Substitutions in a nanobody against a bacterial substrate-binding protein

The target was a bacterial branched-chain amino acid ABC transporter substrate-binding protein, or possibly one domain of it. Its site was a largely helical surface with both hydrophobic and polar side chains. All structures and outcomes described here were computed, and none was measured experimentally.

Target sequence: MSVVDKDTVDGIALSEDKVIKLLITDHLAWEEEYEHLLILQDKINSYLAFCESGQYKEVYEDCEAESVVFEIHFLYEPTQNAYKFLEQIPAQAGELSVAIECRVSGDSDNR

Starting nanobody sequence: EVQLVESGGGLVQAGGSLRLSCVASGIIGVRLGMAWYRQPPGNERDWVATIVLDDTNYADSVKGRFTVSRDNAKNTLYLQMNSLEPEDTATYYCWDERSKIWGQGTLVTVSS

The two are predicted to dock like this:
């Protein structure tokens, strides 16, 4: 499961303070930056719909999430345009409280 | 559900300027790109301008006269139209590439 699978959740966790953490695994390179950004757009919007519909309750039945974090694990360092896109997501998420966290996993894969 | 509402159209003399707005409302996800199209009376819709993040592109017929921009915090797309000509007379439509929806349109009439 990865960023290209817009209809799946790559990972989900619930923290002690009622924050739902959703994982995105992004293994794509940046040579096709625009197409990569379109794939990210679709994945993020599917996650927003997942949160708004309450589908996370199928996993955590007693949970009323108050905020959401999208944690994106990139194999390759995002471009400047990708960071600009990610920075604008909270403003475009409507009433949903969303934060974006990014990790680049290149050092872990080279061992 | 996404709704797009255009405004700012009207009657203007040739050589004049107008600024169109398109407000996106409803439950809206993130949008990478949006566009302006126009439909002259009795004709098909023609592409005018596209904005993706900060990158803009224009049809040759409007390049240098029209400027597309957007304010993501307000979910609003703009089209600044300068040096208007009678050939610019059309209904102008906002287009959202993500949802594949059109706005209702705003009429621009340029008189000589």
């Amino acid at each position: 499961m990865s960023v290209v699978d817009k209809d799946t959740v790559d990972g989900i966790a619930l923290s002690e303070d009622k924050v739902i953490k959703l994982l995105i695994t992004d293994h794509l390179a940046w040579e096709e930056e625009y197409e990569h950004l379109l794939i990210l757009q679709d994945k993020i919007n599917s996650y927003l719909a997942f949160c708004e519909s309450g589908q996370y309750k199928e996993v955590y039945e007693d949970c009323e999430a108050e905020s959401v974090v999208f944690e994106i694990h990139f194999l390759y360092e995002p471009t400047q345009n990708a960071y600009k896109f990610l920075e604008q997501i909270p403003a475009q998420a409507g009433e949903l409280s969303v934060a974006i966290e990014c990790r680049v996993s290149g050092d872990s894969d080279n061992r | 559900e996404v709704q797009l509402v255009e405004s700012g159209g009207g009657l203007v003399q040739a050589g004049g300027s107008l600024r169109l707005s398109c407000v996106a409302s409803g439950i809206i996800g993130v949008r990478l790109g949006m566009a302006w199209y126009r439909q002259p009376p009795g004709n098909e819709r023609d592409w005018v301008a596209t904005i993706v993040l900060d990158d803009t592109n224009y049809a040759d017929s409007v390049k240098g006269r029209f400027t597309v921009s957007r304010d993501n915090a307000k979910n609003t797309l703009y089209l600044q139209m300068n040096s208007l000509e009678p050939e610019d007379t059309a209904t102008y439509y906002c287009w959202d590439e993500r949802s594949k929806i059109w706005g209702q349109g705003t009429l621009v009439t340029v008189s000589s």

Numbering is sequential along each chain and follows no antibody scheme. In the nanobody's first binding loop, CDR1, Val30 rested against target Phe85, Ile89 and Gln92, while Leu32 sat among target Tyr34, Leu37, Leu38, Gln41 and Phe85. Their backbones hydrogen-bonded to target Asn45 and Gln41, respectively. CDR2, CDR3 and framework Asn72 supplied further contacts. Each round modified the incumbent, the best design so far, beginning with this one.

Round 1 tried Val52Phe in CDR2, and predicted binding was essentially unchanged. Valine had leaned on target Tyr34, and the larger phenylalanine did the same without finding another partner. The starting design remained the incumbent.

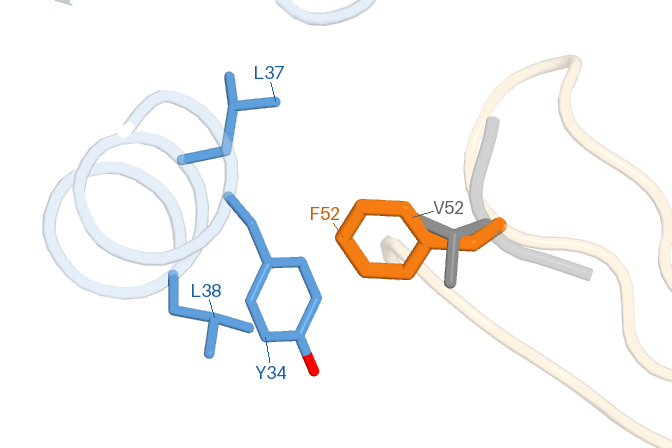
Val52Phe is shown near target Tyr34, Leu37 and Leu38, with the old side chain gray, the new one orange and target residues blue. Throughout, dashed lines are the polar contacts of just the one model drawn; some don't hold up in repeat predictions, and the text doesn't count them.

Round 2 introduced Asp54Tyr in CDR2, and predicted affinity fell. Aspartate had formed a salt bridge with target Lys84, which a neutral ring could not replace. That loss or the added bulk may have mattered, but the variant could not be placed reliably on the target. Asp54 stayed.

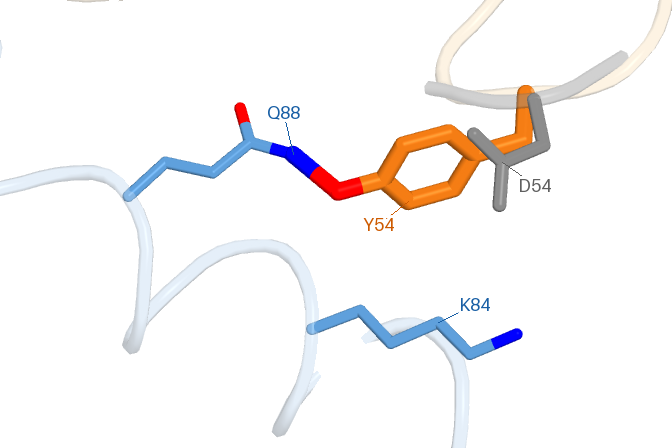
Asp54Tyr is shown beside target Lys84 and Gln88.

In round 3, Leu32Thr in CDR1 was computed to be unfavorable. Leucine had reached into the hydrophobic patch around target Leu37, Leu38 and Phe85, whereas the variant had no dependable binding geometry. Threonine was probably too short and polar to cover that surface, and it was dropped.

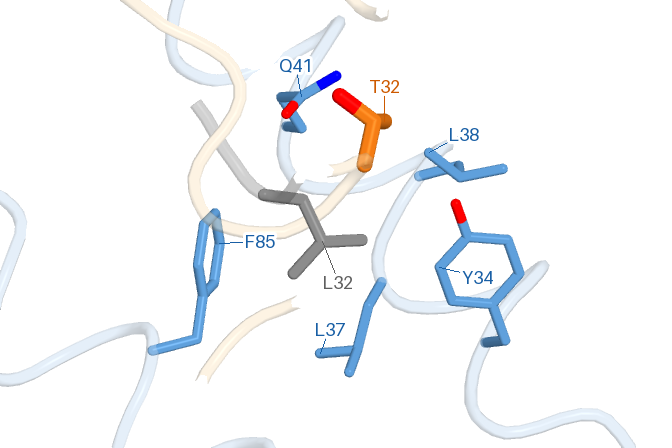
Leu32Thr is overlaid on the earlier pose, among target Tyr34, Leu37, Leu38, Gln41 and Phe85.

Round 4 tested Leu32Tyr, which reduced predicted binding. The modelled placement was again too uncertain to reveal new contacts. Tyrosine had ample size to replace leucine, but its length or its hydroxyl, which is costly to bury without a partner, may have suited the patch poorly. Leu32 was retained.

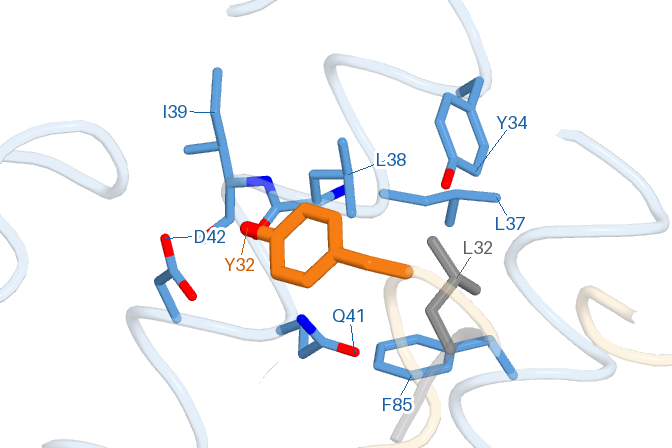
Leu32Tyr is overlaid on the earlier pose, with target residues including Leu37, Leu38, Gln41 and Phe85.

Round 5 made Arg98Thr in CDR3, leaving predicted affinity about level. Arginine had lain against target Gln41 and Asn45. Threonine lost the latter contact but kept the former and added a hydrogen bond there, apparently an even trade. The incumbent stood.

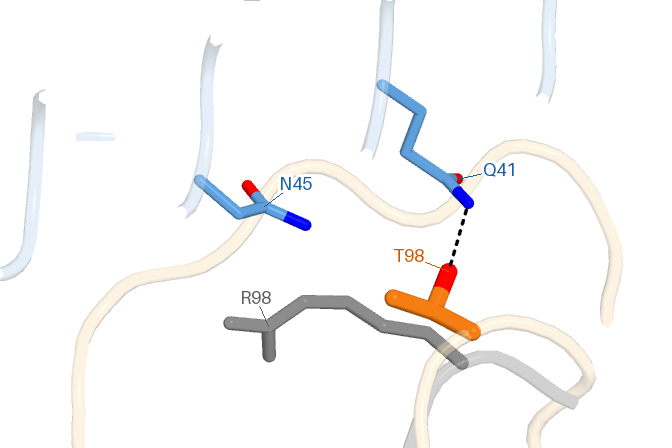
Arg98Thr is shown with target Gln41 and Asn45.

Round 6 combined Leu32Arg/Arg98Tyr, and predicted affinity fell. No trustworthy arrangement of the complex emerged. Placing a charge where leucine had met hydrophobic target side chains was a plausible cause, although the two substitutions were not separated. The pair was discarded.

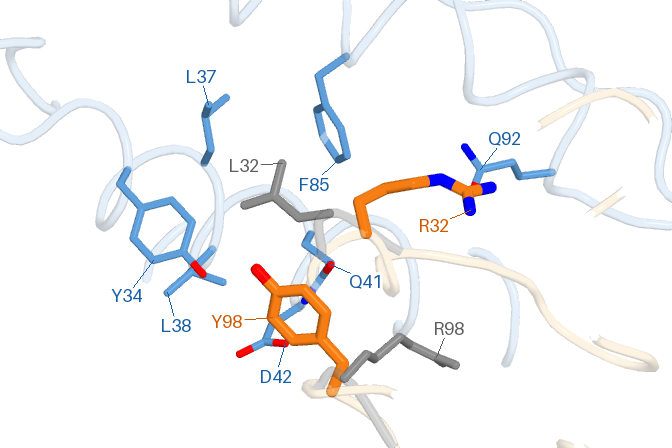
Leu32Arg/Arg98Tyr is overlaid on the earlier pose, with target residues including Leu38, Gln41, Asp42 and Phe85.

In round 7, Gly33Thr in CDR1 improved predicted binding. Glycine had made no consistent contact, whereas threonine, which carries a small hydroxyl-bearing side chain, hydrogen-bonded to target Tyr34. Elsewhere, binder Ile28 came against target Glu52, and binder Asp54 lost its salt bridge to target Lys84. The new contacts may have helped, as may replacing a flexible glycine. Gly33Thr entered the incumbent.

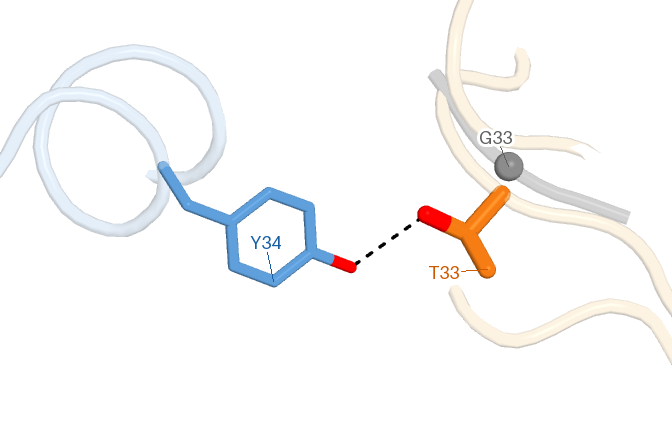
Gly33Thr is shown next to target Tyr34.

Round 8 added Gly29Gln in CDR1, and predicted affinity rose sharply. Glycine had only grazed target Asn45, Leu48 and Gln92. Glutamine settled against target Asn45, a suitably polar neighbor, and the backbone of binder Ile28 gained a hydrogen bond to target Glu52. So large a gain suggested better seating of the loop as well as a useful side chain. The incumbent now carried Gly29Gln/Gly33Thr.

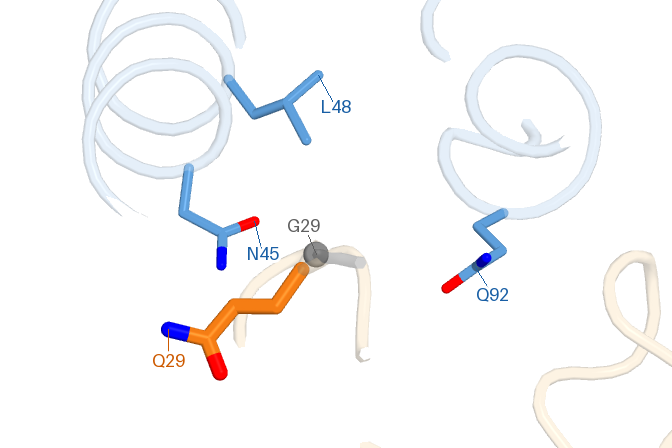
Gly29Gln is shown with target Asn45, Leu48 and Gln92.

Round 9 reversed a CDR3 charge with Glu97Arg, which was computed to be unfavorable. Glutamate had hydrogen-bonded to target Tyr34, and arginine both made such a bond and lay against that residue. These contacts did not explain the decline. Glu97 was kept.

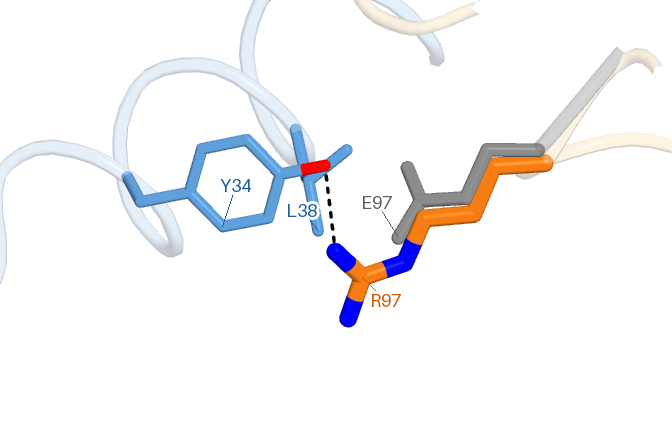
Glu97Arg is shown near target Tyr34 and Leu38.

With Arg31Ser in CDR1, round 10 reduced predicted binding. A backbone hydrogen bond to target Gln92 disappeared, and serine only brushed target Gln41 and Gln88. Since serine has the same backbone groups, the arginine side chain may have helped indirectly by positioning the loop. The incumbent kept Arg31.

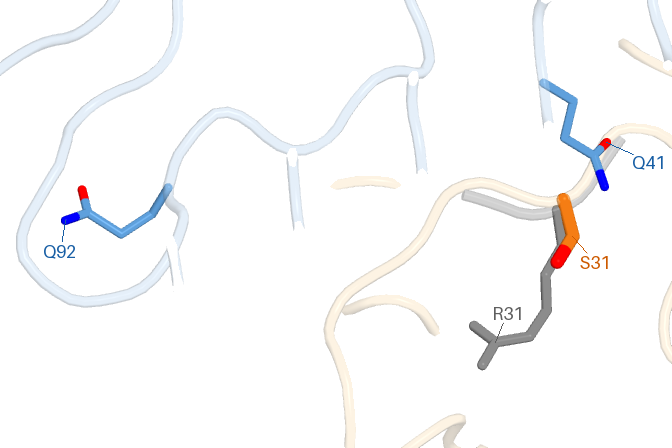
Arg31Ser is shown with target Gln41 and Gln92.

Round 11 paired Val52Phe/Arg98Tyr, and predicted affinity rose. Phenylalanine kept valine's contact with target Tyr34 and also reached Leu37. In the incumbent, binder Arg98 had touched target Leu38 and Gln41 and formed a salt bridge with Asp42. Tyrosine instead lay across target Gln41, Asp42 and Asn45 and hydrogen-bonded to Asp42. Binder Val30 and Leu32 gained packing against target Leu48 and Gln41, respectively, while target Tyr34 lost its contact with binder Leu32 and its bond to binder Thr33.

A broad ring tipped with a hydroxyl plausibly suited this polar stretch of helix. The neutral result for Val52Phe in round 1 also pointed toward tyrosine, but it came from a different background, so the credit belonged to the pair. Both were carried forward.

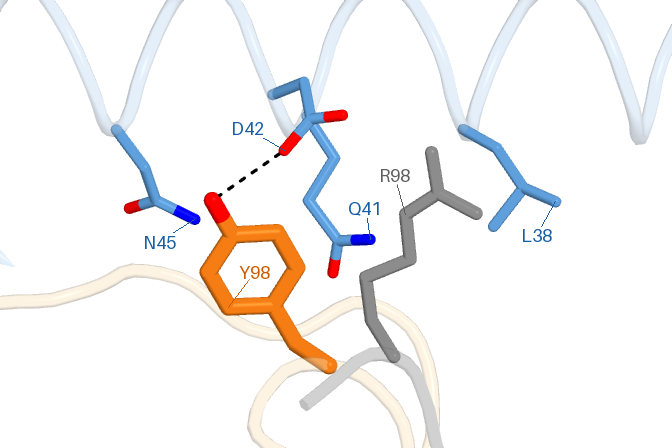
Arg98Tyr is shown with target Leu38, Gln41, Asp42 and Asn45.

Round 12 tried Gln29Tyr/Tyr98Arg, and predicted affinity fell steeply. Binder Tyr29 touched target Asn45 as glutamine had. The restored arginine contacted target Gln41 and paired with Asp42, but lost target Asn45 and came near the like charge of target Lys6. Binder Ile28 also lost its packing against target Glu52, Ala93 and Leu96. Added contacts to target Gln41 and Tyr34 evidently did not compensate. Charge repulsion, a displaced CDR1 or both could have been responsible, and neither substitution was kept.

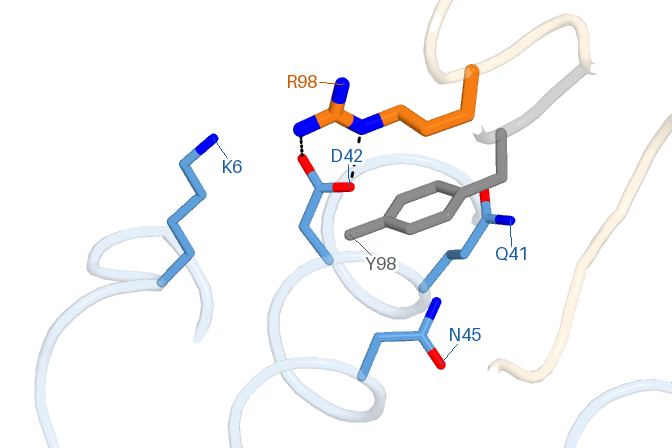
Tyr98Arg is shown with target Lys6, Gln41, Asp42 and Asn45.

In round 13, Leu32Ile/Asp55Lys left predicted binding about the same. Isoleucine preserved leucine's contacts except that with target Leu38. In CDR2, lysine hydrogen-bonded to target Asn81, which aspartate had scarcely reached. Binder Ile28 and Val30 exchanged some partners, and binder Asp54 came against target Lys84. The patch seemed to accept another hydrophobic side chain, though offsetting effects were possible. The incumbent was unchanged.

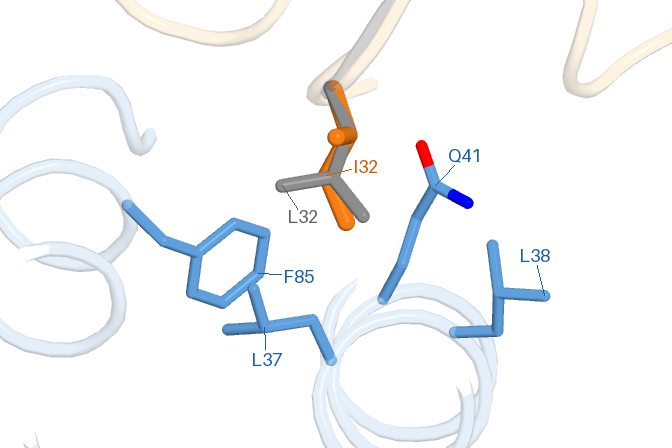
Leu32Ile is shown among target Leu37, Leu38, Gln41 and Phe85.

Round 14 tested Leu32Phe, with no clear change in predicted affinity. Phenylalanine maintained all of leucine's contacts and added target Tyr34. Binder Thr33 regained its bond to that tyrosine, while binder Val30 lost target Ile44. The contrast with round 4 suggested that tyrosine's hydroxyl had been more troublesome than its ring, although the incumbent had changed in between. Leucine stayed.

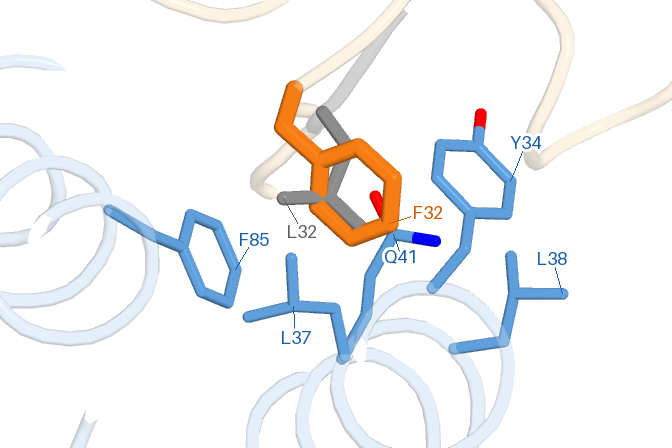
Leu32Phe is shown among target Tyr34, Leu37, Leu38, Gln41 and Phe85.

Round 15 brought Leu53His/Glu97Ile, computed to be strongly unfavorable. In CDR2, Leu53 had covered target Asn81 and Phe85, while in CDR3, Glu97 had hydrogen-bonded to target Tyr34. Histidine made the first position more polar, and isoleucine removed side-chain hydrogen bonding from the second. Either could have hurt, and without a reliable model of the complex the cause stayed open. Both were discarded.

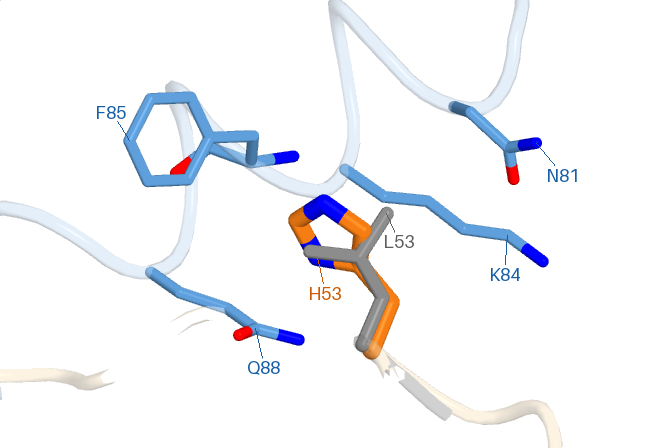
Leu53His is overlaid on the earlier pose, near target Asn81, Lys84, Phe85 and Gln88.

Round 16 made Leu53Ile, and predicted binding held steady. Isoleucine kept target Asn81 and Phe85, reached Lys84 and formed a backbone hydrogen bond to Gln88. Binder Asp54 recovered its salt bridge, and binder Arg70 replaced Asp54 and Asn72 in bonding to target Gln88, while binder Phe52 lost target Leu37. The rearrangement apparently balanced out, and the incumbent kept Leu53.

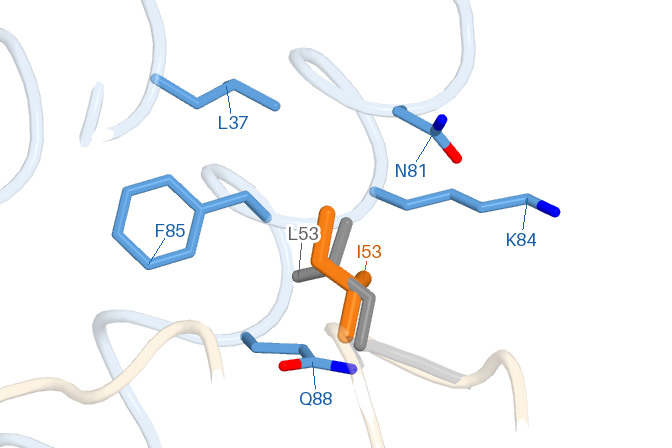
Leu53Ile is shown with target Leu37, Asn81, Lys84, Phe85 and Gln88.

In round 17, Phe52Leu was computed to be roughly neutral. Leucine stayed against target Tyr34 but no longer reached Leu37. Binder Val30 lost target Leu48, and binder Glu97 lost its bond to target Tyr34, suggesting that none of these lost contacts was essential. Phe52 remained.

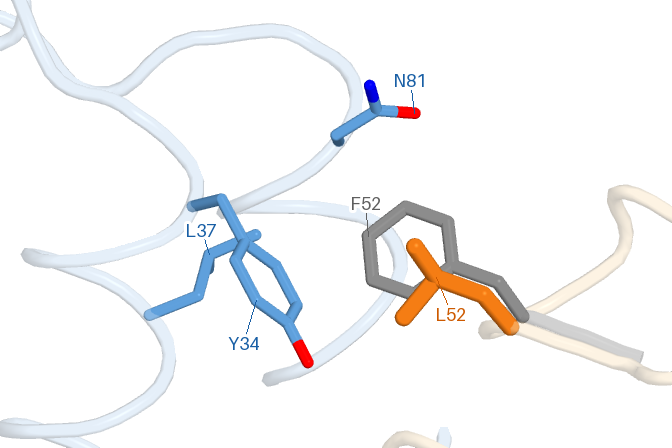
Phe52Leu is shown near target Tyr34, Leu37 and Asn81.

The best design overall was the incumbent from round 11, Gly29Gln/Gly33Thr/Val52Phe/Arg98Tyr. Its predicted binding was greatly improved over the start, and its interface was modelled with confidence.

Final nanobody sequence: EVQLVESGGGLVQAGGSLRLSCVASGIIQVRLTMAWYRQPPGNERDWVATIFLDDTNYADSVKGRFTVSRDNAKNTLYLQMNSLEPEDTATYYCWDEYSKIWGQGTLVTVSS

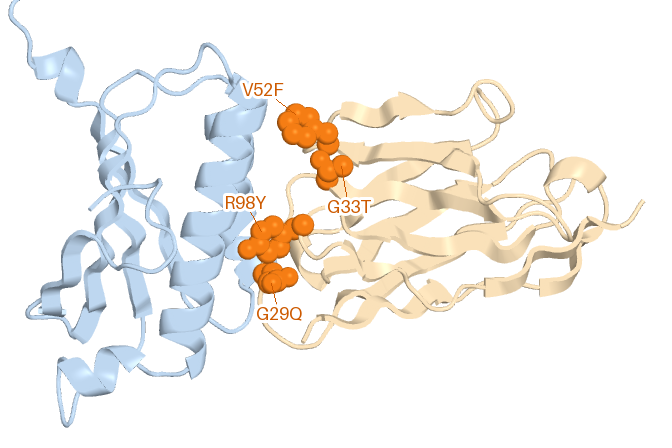
The final complex is shown with the target pale blue, the binder pale orange and the side chains of Gly29Gln/Gly33Thr/Val52Phe/Arg98Tyr as orange spheres.

The predictions favored an interface built around CDR1. Binder Val30 and Leu32 covered the hydrophobic surface around target Phe85, while the backbones of binder residues 28, 30, 31 and 32 hydrogen-bonded to target Glu52, Asn45, Gln92 and Gln41, respectively. Binder position 32 suited a sizeable nonpolar side chain such as leucine, phenylalanine or probably isoleucine. Glutamine at 29 and threonine at 33 each surpassed glycine, possibly in part by shaping the loop.

Around that core, the predictions accepted hydrophobic side chains at binder position 52 and leucine or isoleucine at 53. They favored tyrosine at 98, facing target Gln41, Asp42 and Asn45, together with phenylalanine at binder position 52. They argued against polar or charged side chains at binder position 32, serine at 31, tyrosine at 54 and arginine at 97, and strongly against the pairs Gln29Tyr/Tyr98Arg and Leu53His/Glu97Ile. An added contact did not by itself ensure higher predicted affinity, so each substitution was best judged together with what happened across the rest of the interface.